The target is an Hpt domain-containing protein from Pinisolibacter, possibly a single domain of it, and the binder is an antibody Fv. Every structure and binding outcome described here is a computational prediction, not a measurement.

Target sequence: MNMIGVERTSGNGSDATTGFAAVGREPAPIDLIHLARQTFGSSDLERDVLTLFVQQGAGLARRIAEAANATERGEIAHRLKGSAFAVGAVRVGRLAQALESATATVEIRGLTTDLAQAVDEVERFVASLLAPAA

Starting design: VH: EVKLQQSGAELVKPGASVKLSCTASGFSFRYSSMHWVKQRPGQGLEWIGRIYPYFGVIKYDPKFQGKATITVDMYSNIAYLRLTSLTSEDTAVYYCGREDNLYFSFLWGAGTTVTVSS VL: DIELTQSPSSVPVTLGESVSISCRSSTSIPPILGFNQIYWFLQRPGQSPQLLIYYASDRASGVSDRFSGSGSGTDFTLRISRVEAGDFGVYYCLQQGLKPSTFGSGTKLEIK

The predicted pose of the binder on its target:
Amino acid sequence: MNMIGVERTSGNGSDATTGFAAVGREPAPIDLIHLARQTFGSSDLERDVLTLFVQQGAGLARRIAEAANATERGEIAHRLKGSAFAVGAVRVGRLAQALESATATVEIRGLTTDLAQAVDEVERFVASLLAPAA
Amino acid sequence: EVKLQQSGAELVKPGASVKLSCTASGFSFRYSSMHWVKQRPGQGLEWIGRIYPYFGVIKYDPKFQGKATITVDMYSNIAYLRLTSLTSEDTAVYYCGREDNLYFSFLWGAGTTVTVSS
Amino acid sequence: DIELTQSPSSVPVTLGESVSISCRSSTSIPPILGFNQIYWFLQRPGQSPQLLIYYASDRASGVSDRFSGSGSGTDFTLRISRVEAGDFGVYYCLQQGLKPSTFGSGTKLEIK
């Protein structure tokens, strides 16, 4: 069972391509090569996992911003970190990781703002990726 | 206020079709999935299917493939369940449910009773 | 196919007692993205179901801390401390980790 809770079934992944040229700026909000490895190239499974992550990620980010204390915030951030790295949402994962250990109020406020933005970027990316093809 | 308003009771004959509606108010479909659940008289809950309207992802229990069709009208915020080739086995209360992952809630409609009788 | 068997199927309980309800899956339920896809609902007589627990152990907003959930794999438990009159009805677990999503068989909590 892999990092996202998926076991390999029969069949194979045909994706052998890595390292394609970016359009010259920031990496995509989801590392799709990583996701393809975790889902064994199954586009149906990729779709399901991305939909679930976007749904869960927005809620967990909200709970982090509204946490009553550092212990609660750290626990929720730890959960989000794990799921974000599992799906390939690296920026979300790194922000959650920083929130696990942050202690200063100003730092925490900045990180939670950045986290909300990062989650929203993932959501828009996934919505565009999953939109019905023209 | 977040609410789900389900359509009224249906009395239908065997072999007919019926289309049930579930009108959502007070929320966006962006972070929601809409479920349909069947409950026969005196029986437990049976999951029919789920749609993620924003992403266009639909899943059914195989038992309901060909029996049930779930659709949504994003502009009017109405989810639909169409049941075809009705038999007495389809006599039940049908619930819609909204699963929201922004606030981690699961809101249920009041249910629509479908009675299949000759 | 996936079966969720709840036990006991019925349990009479005196107000103020504690009770545990079991939800057992025929197949291990994988935690998707690190979250157990198990939900608990209460259906009071004549009412629609109400969410109590999501992700096996997280309480829904407004749900009393008398309700707690636990478990993983094939075995999940809902515990109700200090049962109150509003707690009587039928409890259902729902799994969404394997396709298709599946409700448990139900556990009726009734006054002893």
């Amino acid at each position: 069972m892999n990092m996202i809770g998926v076991e390999r079934t029969s069949g194979n992944g045909s994706d052998a391509t890595t390292g394609f040229a970016a359009v010259g700026r920031e990496p995509a909000p989801i590392d799709l090569i990583h996701l393809a490895r975790q889902t064994f190239g199954s586009s149906d499974l990729e779709r399901d996992v991305l939909t679930l992550f976007v749904q869960q990620g927005a809620g967990l980010a909200r709970r982090i911003a509204e946490a009553a204390n550092a212990t609660e915030r750290g626990e929720i951030a730890h959960r989000l970190k794990g799921s974000a790295f599992a799906v390939g949402a690296v920026r979300v994962g790194r922000l959650a990781q920083a929130l696990e250990s942050a202690t200063a109020t100003v730092e925490i406020r900045g990180l939670t703002t950045d986290l909300a933005q990062a989650v929203d970027e993932v959501e828009r990316f996934v919505a565009s990726l999953l939109a019905p093809a023209a | 206020e977040v609410k789900l308003q389900q359509s009224g009771a249906e009395l239908v004959k065997p072999g007919a079709s019926v289309k049930l509606s579930c009108t959502a108010s007070g929320f966006s479909f962006r972070y929601s999935s809409m479920h349909w659940v069947k409950q026969r008289p005196g029986q437990g809950l049976e999951w029919i299917g789920r749609i993620y309207p924003y992403f266009g992802v639909i899943k059914y229990d195989p038992k309901f493939q060909g029996k049930a069709t779930i659709t949504v009208d994003m502009y009017s915020n109405i989810a639909y369940l169409r049941l075809t080739s009705l038999t007495s086995e389809d006599t039940a209360v049908y619930y819609c449910g909204r699963e929201d992952n922004l606030y981690f809630s699961f809101l249920w409609g009041a249910g629509t009773t479908v009675t299949v009788s000759s | 196919d996936i079966e969720l068997t709840q036990s006991p199927s019925s349990v009479p309980v005196t107000l103020g007692e504690s009770v545990s309800i079991s939800c057992r899956s025929s197949t291990s339920i994988p935690p998707i993205l690190g979250f157990n896809q198990i939900y608990w609902f209460l259906q009071r007589p004549g009412q629609s179901p109400q969410l109590l627990i999501y992700y096996a152990s997280d309480r829904a907003s407004g749900v009393s801390d008398r309700f707690s959930g636990s478990g993983s794999g094939t075995d999940f438990t809902l515990r109700i401390s200090r049962v109150e009159a509003g707690d009587f009805g039928v409890y259902y677990c729902l799994q969404q980790g394997l396709k298709p999503s599946t409700f448990g068989s139900g556990t009726k909590l009734e006054i002893k």

Numbering is sequential along each chain. H: and L: mark the heavy and light chains, and unprefixed residues belong to the target.

The starting design sits on a largely helical surface. CDR-H1 and CDR-H2 cover the area around Thr51 and Glu123, CDR-H3 lies along Gln55 to Arg63, and CDR-L1 meets a hydrophobic patch around Leu52. It serves as the first baseline.

## Mutant 1

In H:Arg30→Phe/L:Leu33→Glu, the original arginine forms salt bridges with Asp120 and Glu123, and the leucine rests against Val49, Leu52, Phe53 and Ser83. Put simply, the pair is predicted to bind far less tightly. No reliable pose emerges. Losing the salt bridges and placing a charge in a hydrophobic patch could each be responsible.

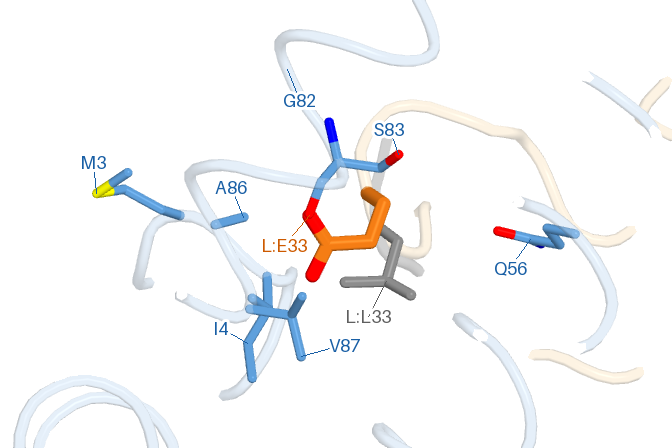
L:Leu33→Glu, overlaid on the earlier pose near Ile4, Ser83 and Ala86, with the old side chain gray, the new one orange and target residues blue. Each close-up shows one of several predicted models, with close polar atoms joined by dashes; the description keeps to bonds found in a majority of the models.

## Mutant 2

H:Tyr52→Phe/H:Gly56→Arg alters a tyrosine lying against Thr51 and Gln55 and a glycine with no stable contact. Predicted binding rises, making this the baseline. H:Phe52 keeps both contacts, H:Arg56 reaches Pro132, and H:Ser33 gains a hydrogen bond to Gln55, although H:Lys59 loses its bridge to Asp44. The added contacts may explain the gain, but neither edit can be credited alone.

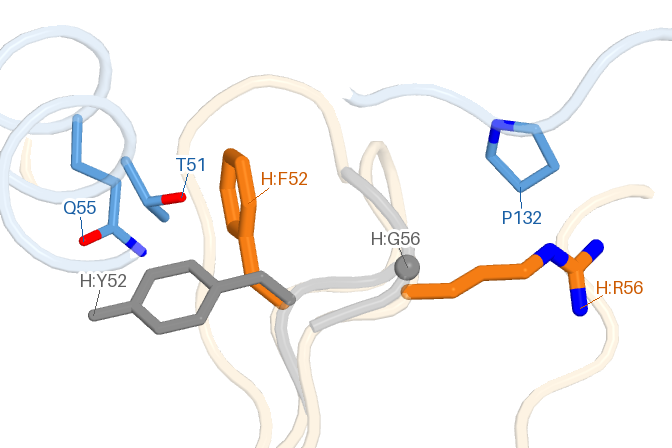
H:Tyr52→Phe/H:Gly56→Arg with Thr51, Gln55 and Pro132.

## Mutant 3

L:Tyr55→Val shortens a CDR-L2 residue that only grazes Gln56 and Arg79 in the baseline. Given this edit, the mutant is expected to fall short of the baseline. Valine grazes the same residues, so the contacts do not explain the decline.

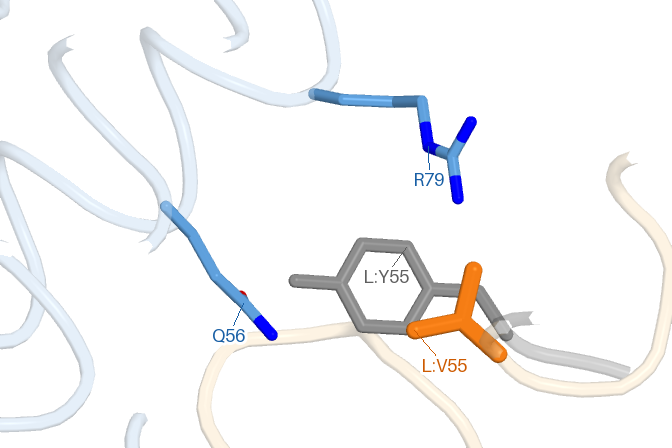
L:Tyr55→Val beside Gln56 and Arg79.

## Mutant 4

H:Val57→Glu/L:Asp58→Gln replaces a valine touching Arg47 and a CDR-L2 aspartate bridging Arg63 and Arg79. In short, modelled binding is much weaker. H:Glu57 gains a salt bridge to Arg47 and a hydrogen bond to Thr51, but L:Gln58 holds no lasting contact and CDR-H3 packing shifts. Losing the acid between two arginines plausibly outweighs the new bonds.

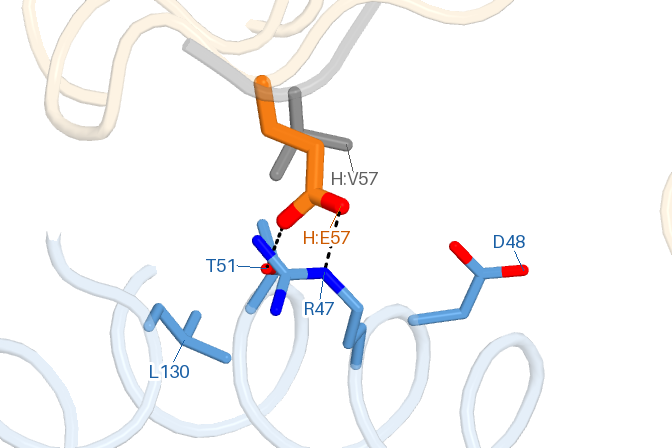
H:Val57→Glu near Arg47, Asp48 and Thr51.

## Mutant 5

H:Arg30→Glu/L:Tyr55→Arg changes the arginine paired with Glu123 and the tyrosine skimming Gln56 and Arg79. Predicted binding drops steeply, and the mutant has no dependable pose. Each edit puts a charge near a like charge on the target, so repulsion at either site is a likely cause.

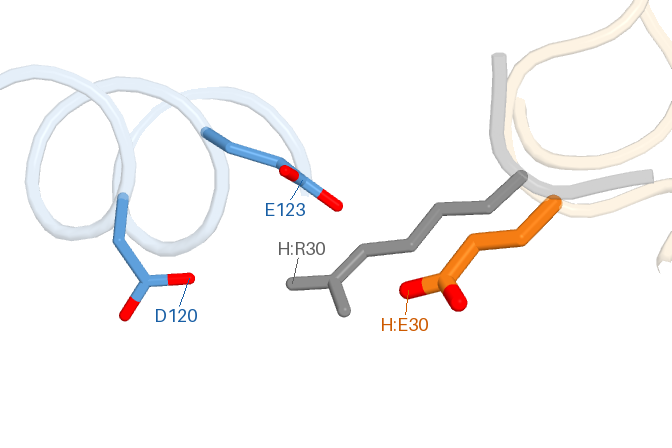
H:Arg30→Glu, overlaid on the earlier pose beside Asp120 and Glu123.

## Mutant 6

H:Tyr31→Asp/H:Phe104→Ile removes two rings. The tyrosine contacts Ala58 and hydrogen-bonds to Glu123, while the phenylalanine covers Gly59, Leu60 and Arg63. With these edits, the mutant is expected to fall far below the baseline. Its placement is uncertain. Smaller side chains probably sacrifice packing, and the aspartate may repel Glu123.

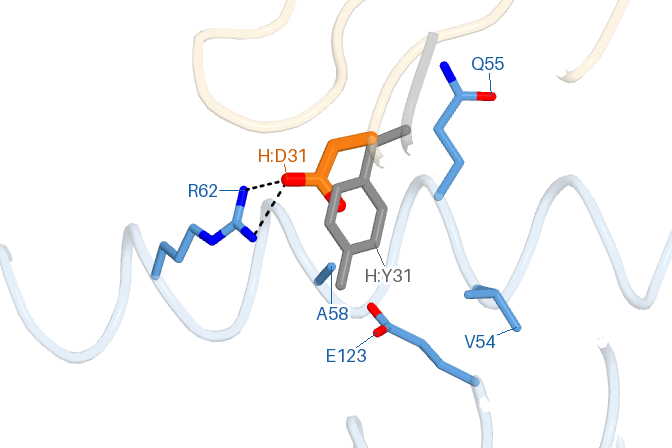
H:Tyr31→Asp near Ala58, Arg62 and Glu123.

## Mutant 7

L:Pro30→Glu changes a CDR-L1 proline that touches Met1. Put simply, the edit is predicted to tighten binding, and it joins the baseline. Glutamate still touches Met1. Elsewhere, L:Leu98 settles against Asp48 and Val49, L:Lys99 loses its bridge to Asp48, and H:Lys59 approaches the like-charged Arg47. Removing the rigid proline may let the light-chain loops seat better.

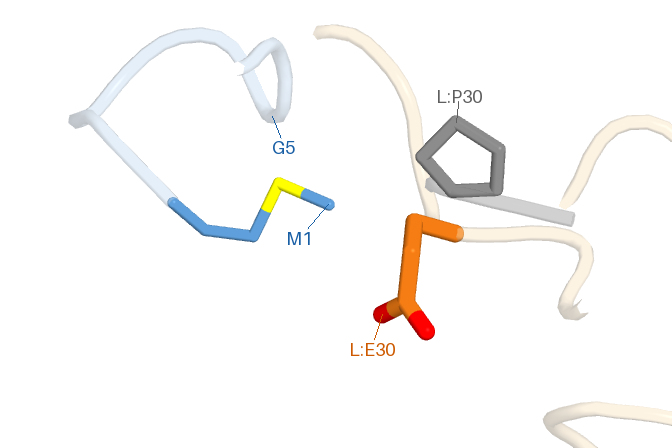
L:Pro30→Glu with Met1 and Gly5.

## Mutant 8

In H:Ser28→Arg/H:Phe55→Leu, the serine has no stable contact, while the phenylalanine sits among Thr51, Val54, Val126, Ala127 and Leu130. Computed binding moves upward, and both edits are carried forward. H:Arg28 makes no lasting contact, and H:Leu55 keeps all those partners except Leu130. H:Phe52 and H:Tyr54 now reach Val54, and the H:Tyr54 hydrogen bond moves to the Glu123 backbone. The smaller leucine may let its neighbours close in, though its effect is not isolated.

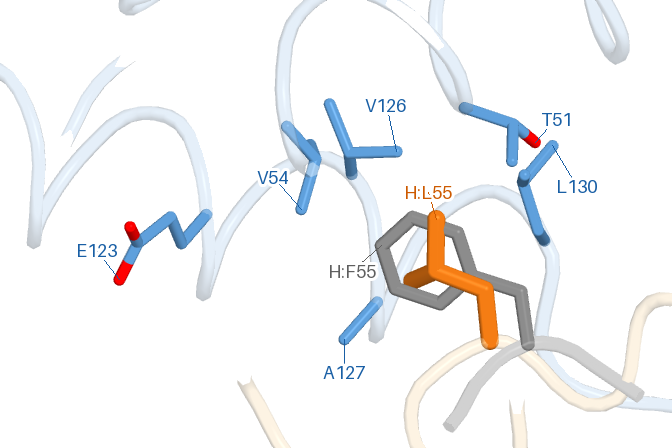
H:Phe55→Leu among Thr51, Val54, Val126, Ala127 and Leu130.

## Mutant 9

H:Asn101→Phe/H:Leu102→Tyr enlarges two CDR-H3 residues. The asparagine touches Gln55, and the leucine contacts Ala58 and Arg62, with a backbone hydrogen bond to the latter. Given these edits, the mutant is expected to roughly equal the baseline, which stands. The rings keep the same contacts, while H:Ser33 loses its bond to Gln55. The extra bulk apparently finds no new partner.

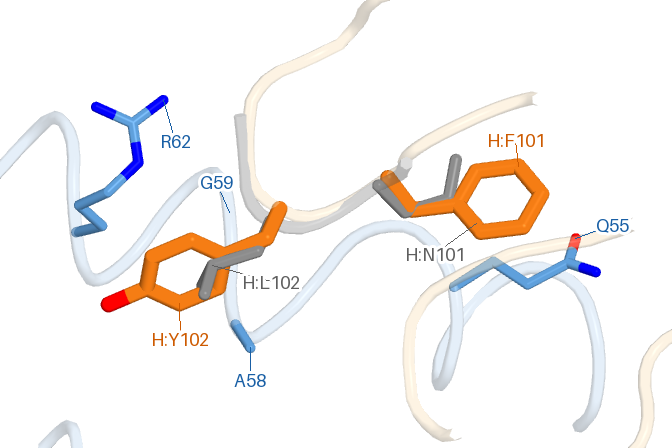
H:Asn101→Phe/H:Leu102→Tyr along Gln55, Ala58 and Arg62.

## Mutant 10

H:Leu102→Phe/L:Asp58→Glu changes the leucine on Ala58 and Arg62 and the aspartate bridging Arg63 and Arg79. In short, predicted binding is about as before, and neither edit is kept. H:Phe102 preserves the leucine's contacts, while L:Glu58 bridges only Arg79. Retaining the negative charge may be enough, perhaps helped by new packing on Gln56 and Leu52 elsewhere.

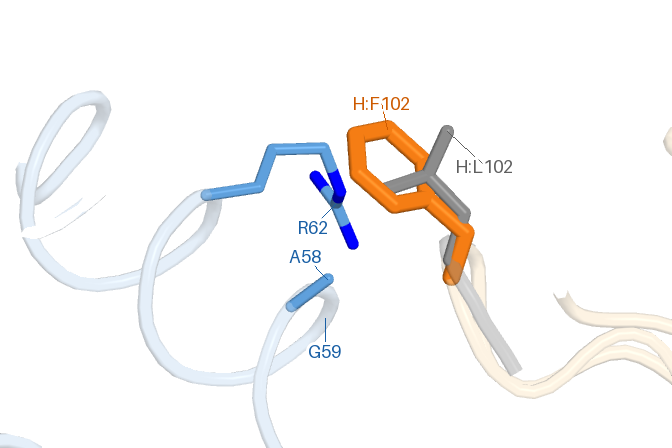
H:Leu102→Phe near Ala58, Gly59 and Arg62.

## Mutant 11

H:Leu55→Ile swaps in an isomer of the leucine nestled among Thr51, Val54, Val126 and Ala127. Predicted binding falls sharply. Isoleucine loses Val54 and Val126, and both H:Tyr31 and H:Tyr54 lose their hydrogen bonds to Glu123. Unlike leucine and phenylalanine, isoleucine branches at the β-carbon, which probably keeps it from reaching into this pocket.

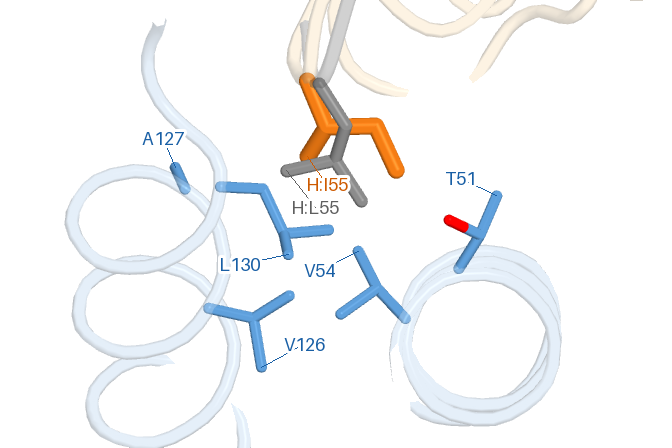
H:Leu55→Ile among Thr51, Val54, Val126 and Ala127.

## Mutant 12

L:Leu98→Lys replaces a CDR-L3 leucine resting on Asp48, Val49 and Leu52. With this edit, the mutant is expected to trail the baseline. The lysine finds no stable partner, although L:Lys99 regains its bridge to Asp48. Despite the nearby acid, this position seems to benefit more from hydrophobic packing.

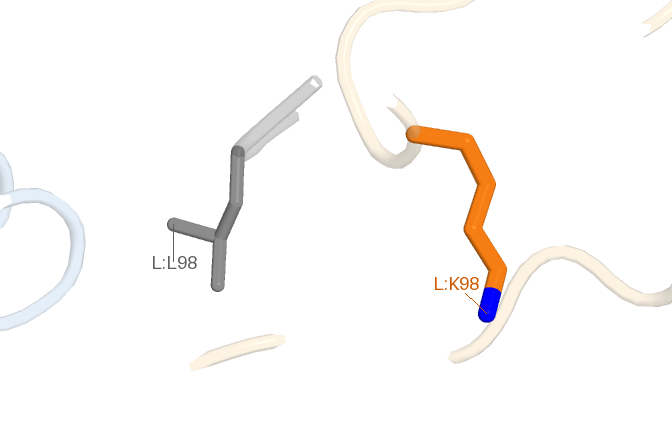
L:Leu98→Lys, with the old binder overlaid on the new pose and no target residue near enough to draw.

## Mutant 13

In H:Phe52→Tyr/H:Tyr54→Arg, the phenylalanine touches Thr51, Val54 and Gln55, and the original tyrosine contacts Val54, Ala127 and Glu123, hydrogen-bonding to the Glu123 backbone. Put simply, the pair is predicted to bind less tightly. H:Tyr52 keeps the same partners. H:Arg54 forms a salt bridge with Glu123 but gives up the other interactions, and H:Tyr31 loses its hydrogen bond. The bridge probably cannot replace the ring's packing, though the restored hydroxyl on H:Tyr52 may also matter.

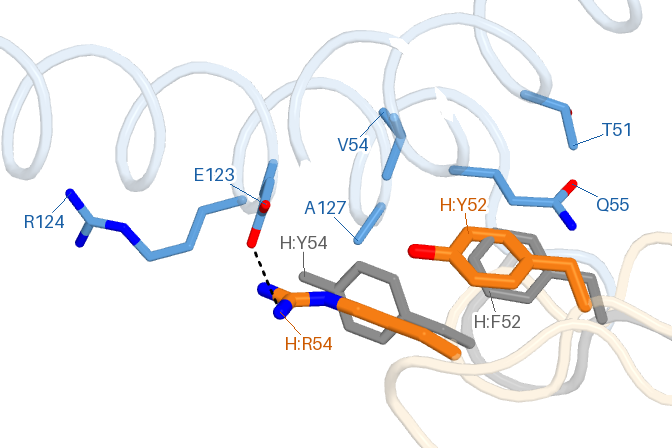
H:Phe52→Tyr/H:Tyr54→Arg near Val54, Gln55, Glu123 and Ala127.

## Mutant 14

H:Leu102→Phe, now on its own, replaces the leucine on Ala58 and Arg62. Computed binding shows essentially no change, and the baseline stands. Phenylalanine retains both contacts and the backbone hydrogen bond, which does not require a particular side chain. This may explain the position's tolerance.

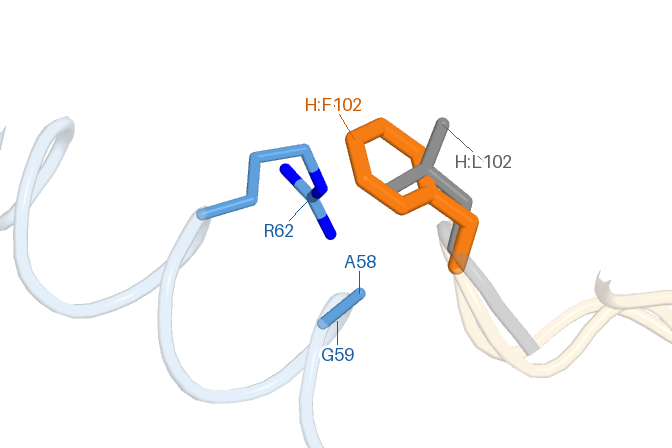
H:Leu102→Phe alone, beside Ala58, Gly59 and Arg62.

## Final design

The best design is mutant 8, carrying H:Ser28→Arg/H:Tyr52→Phe/H:Phe55→Leu/H:Gly56→Arg/L:Pro30→Glu. It is predicted to bind far better than the starting design, with a confidently modelled interface.

Final sequence: VH: EVKLQQSGAELVKPGASVKLSCTASGFRFRYSSMHWVKQRPGQGLEWIGRIFPYLRVIKYDPKFQGKATITVDMYSNIAYLRLTSLTSEDTAVYYCGREDNLYFSFLWGAGTTVTVSS VL: DIELTQSPSSVPVTLGESVSISCRSSTSIEPILGFNQIYWFLQRPGQSPQLLIYYASDRASGVSDRFSGSGSGTDFTLRISRVEAGDFGVYYCLQQGLKPSTFGSGTKLEIK

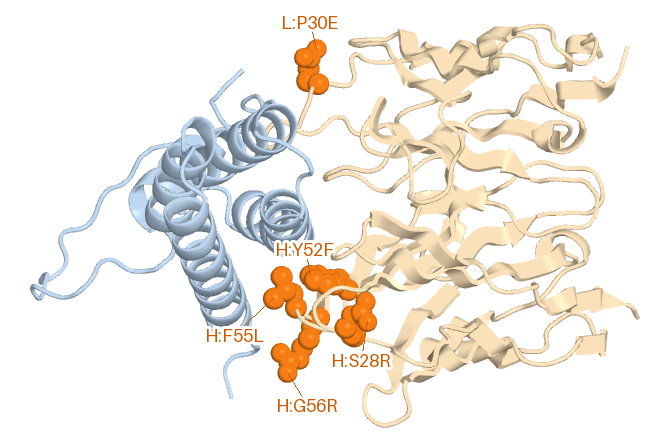
The final complex, with the target pale blue, the binder pale orange and side chains that differ from the start as orange spheres.

## What the target favors

The predictions favor hydrophobic packing flanked by matched charges. The clearest single-edit evidence supports H:Leu55 in the Val54/Val126 pocket, H:Leu98's light-chain counterpart in character, L:Leu98, against Val49 and Leu52, glutamate over proline at L:30, and tyrosine over valine at L:55. H:102 accepts leucine or an aromatic ring.

Paired edits suggest keeping rings at H:31, H:52, H:54 and H:104, leucine at L:33, arginine at H:30 facing Asp120 and Glu123, and an acid at L:58 facing Arg63 and Arg79. The predictions disfavor isoleucine at H:55, charges in place of the packing leucines, and like charges facing each other across the main salt bridges. A new salt bridge does not appear to repay the loss of established contacts.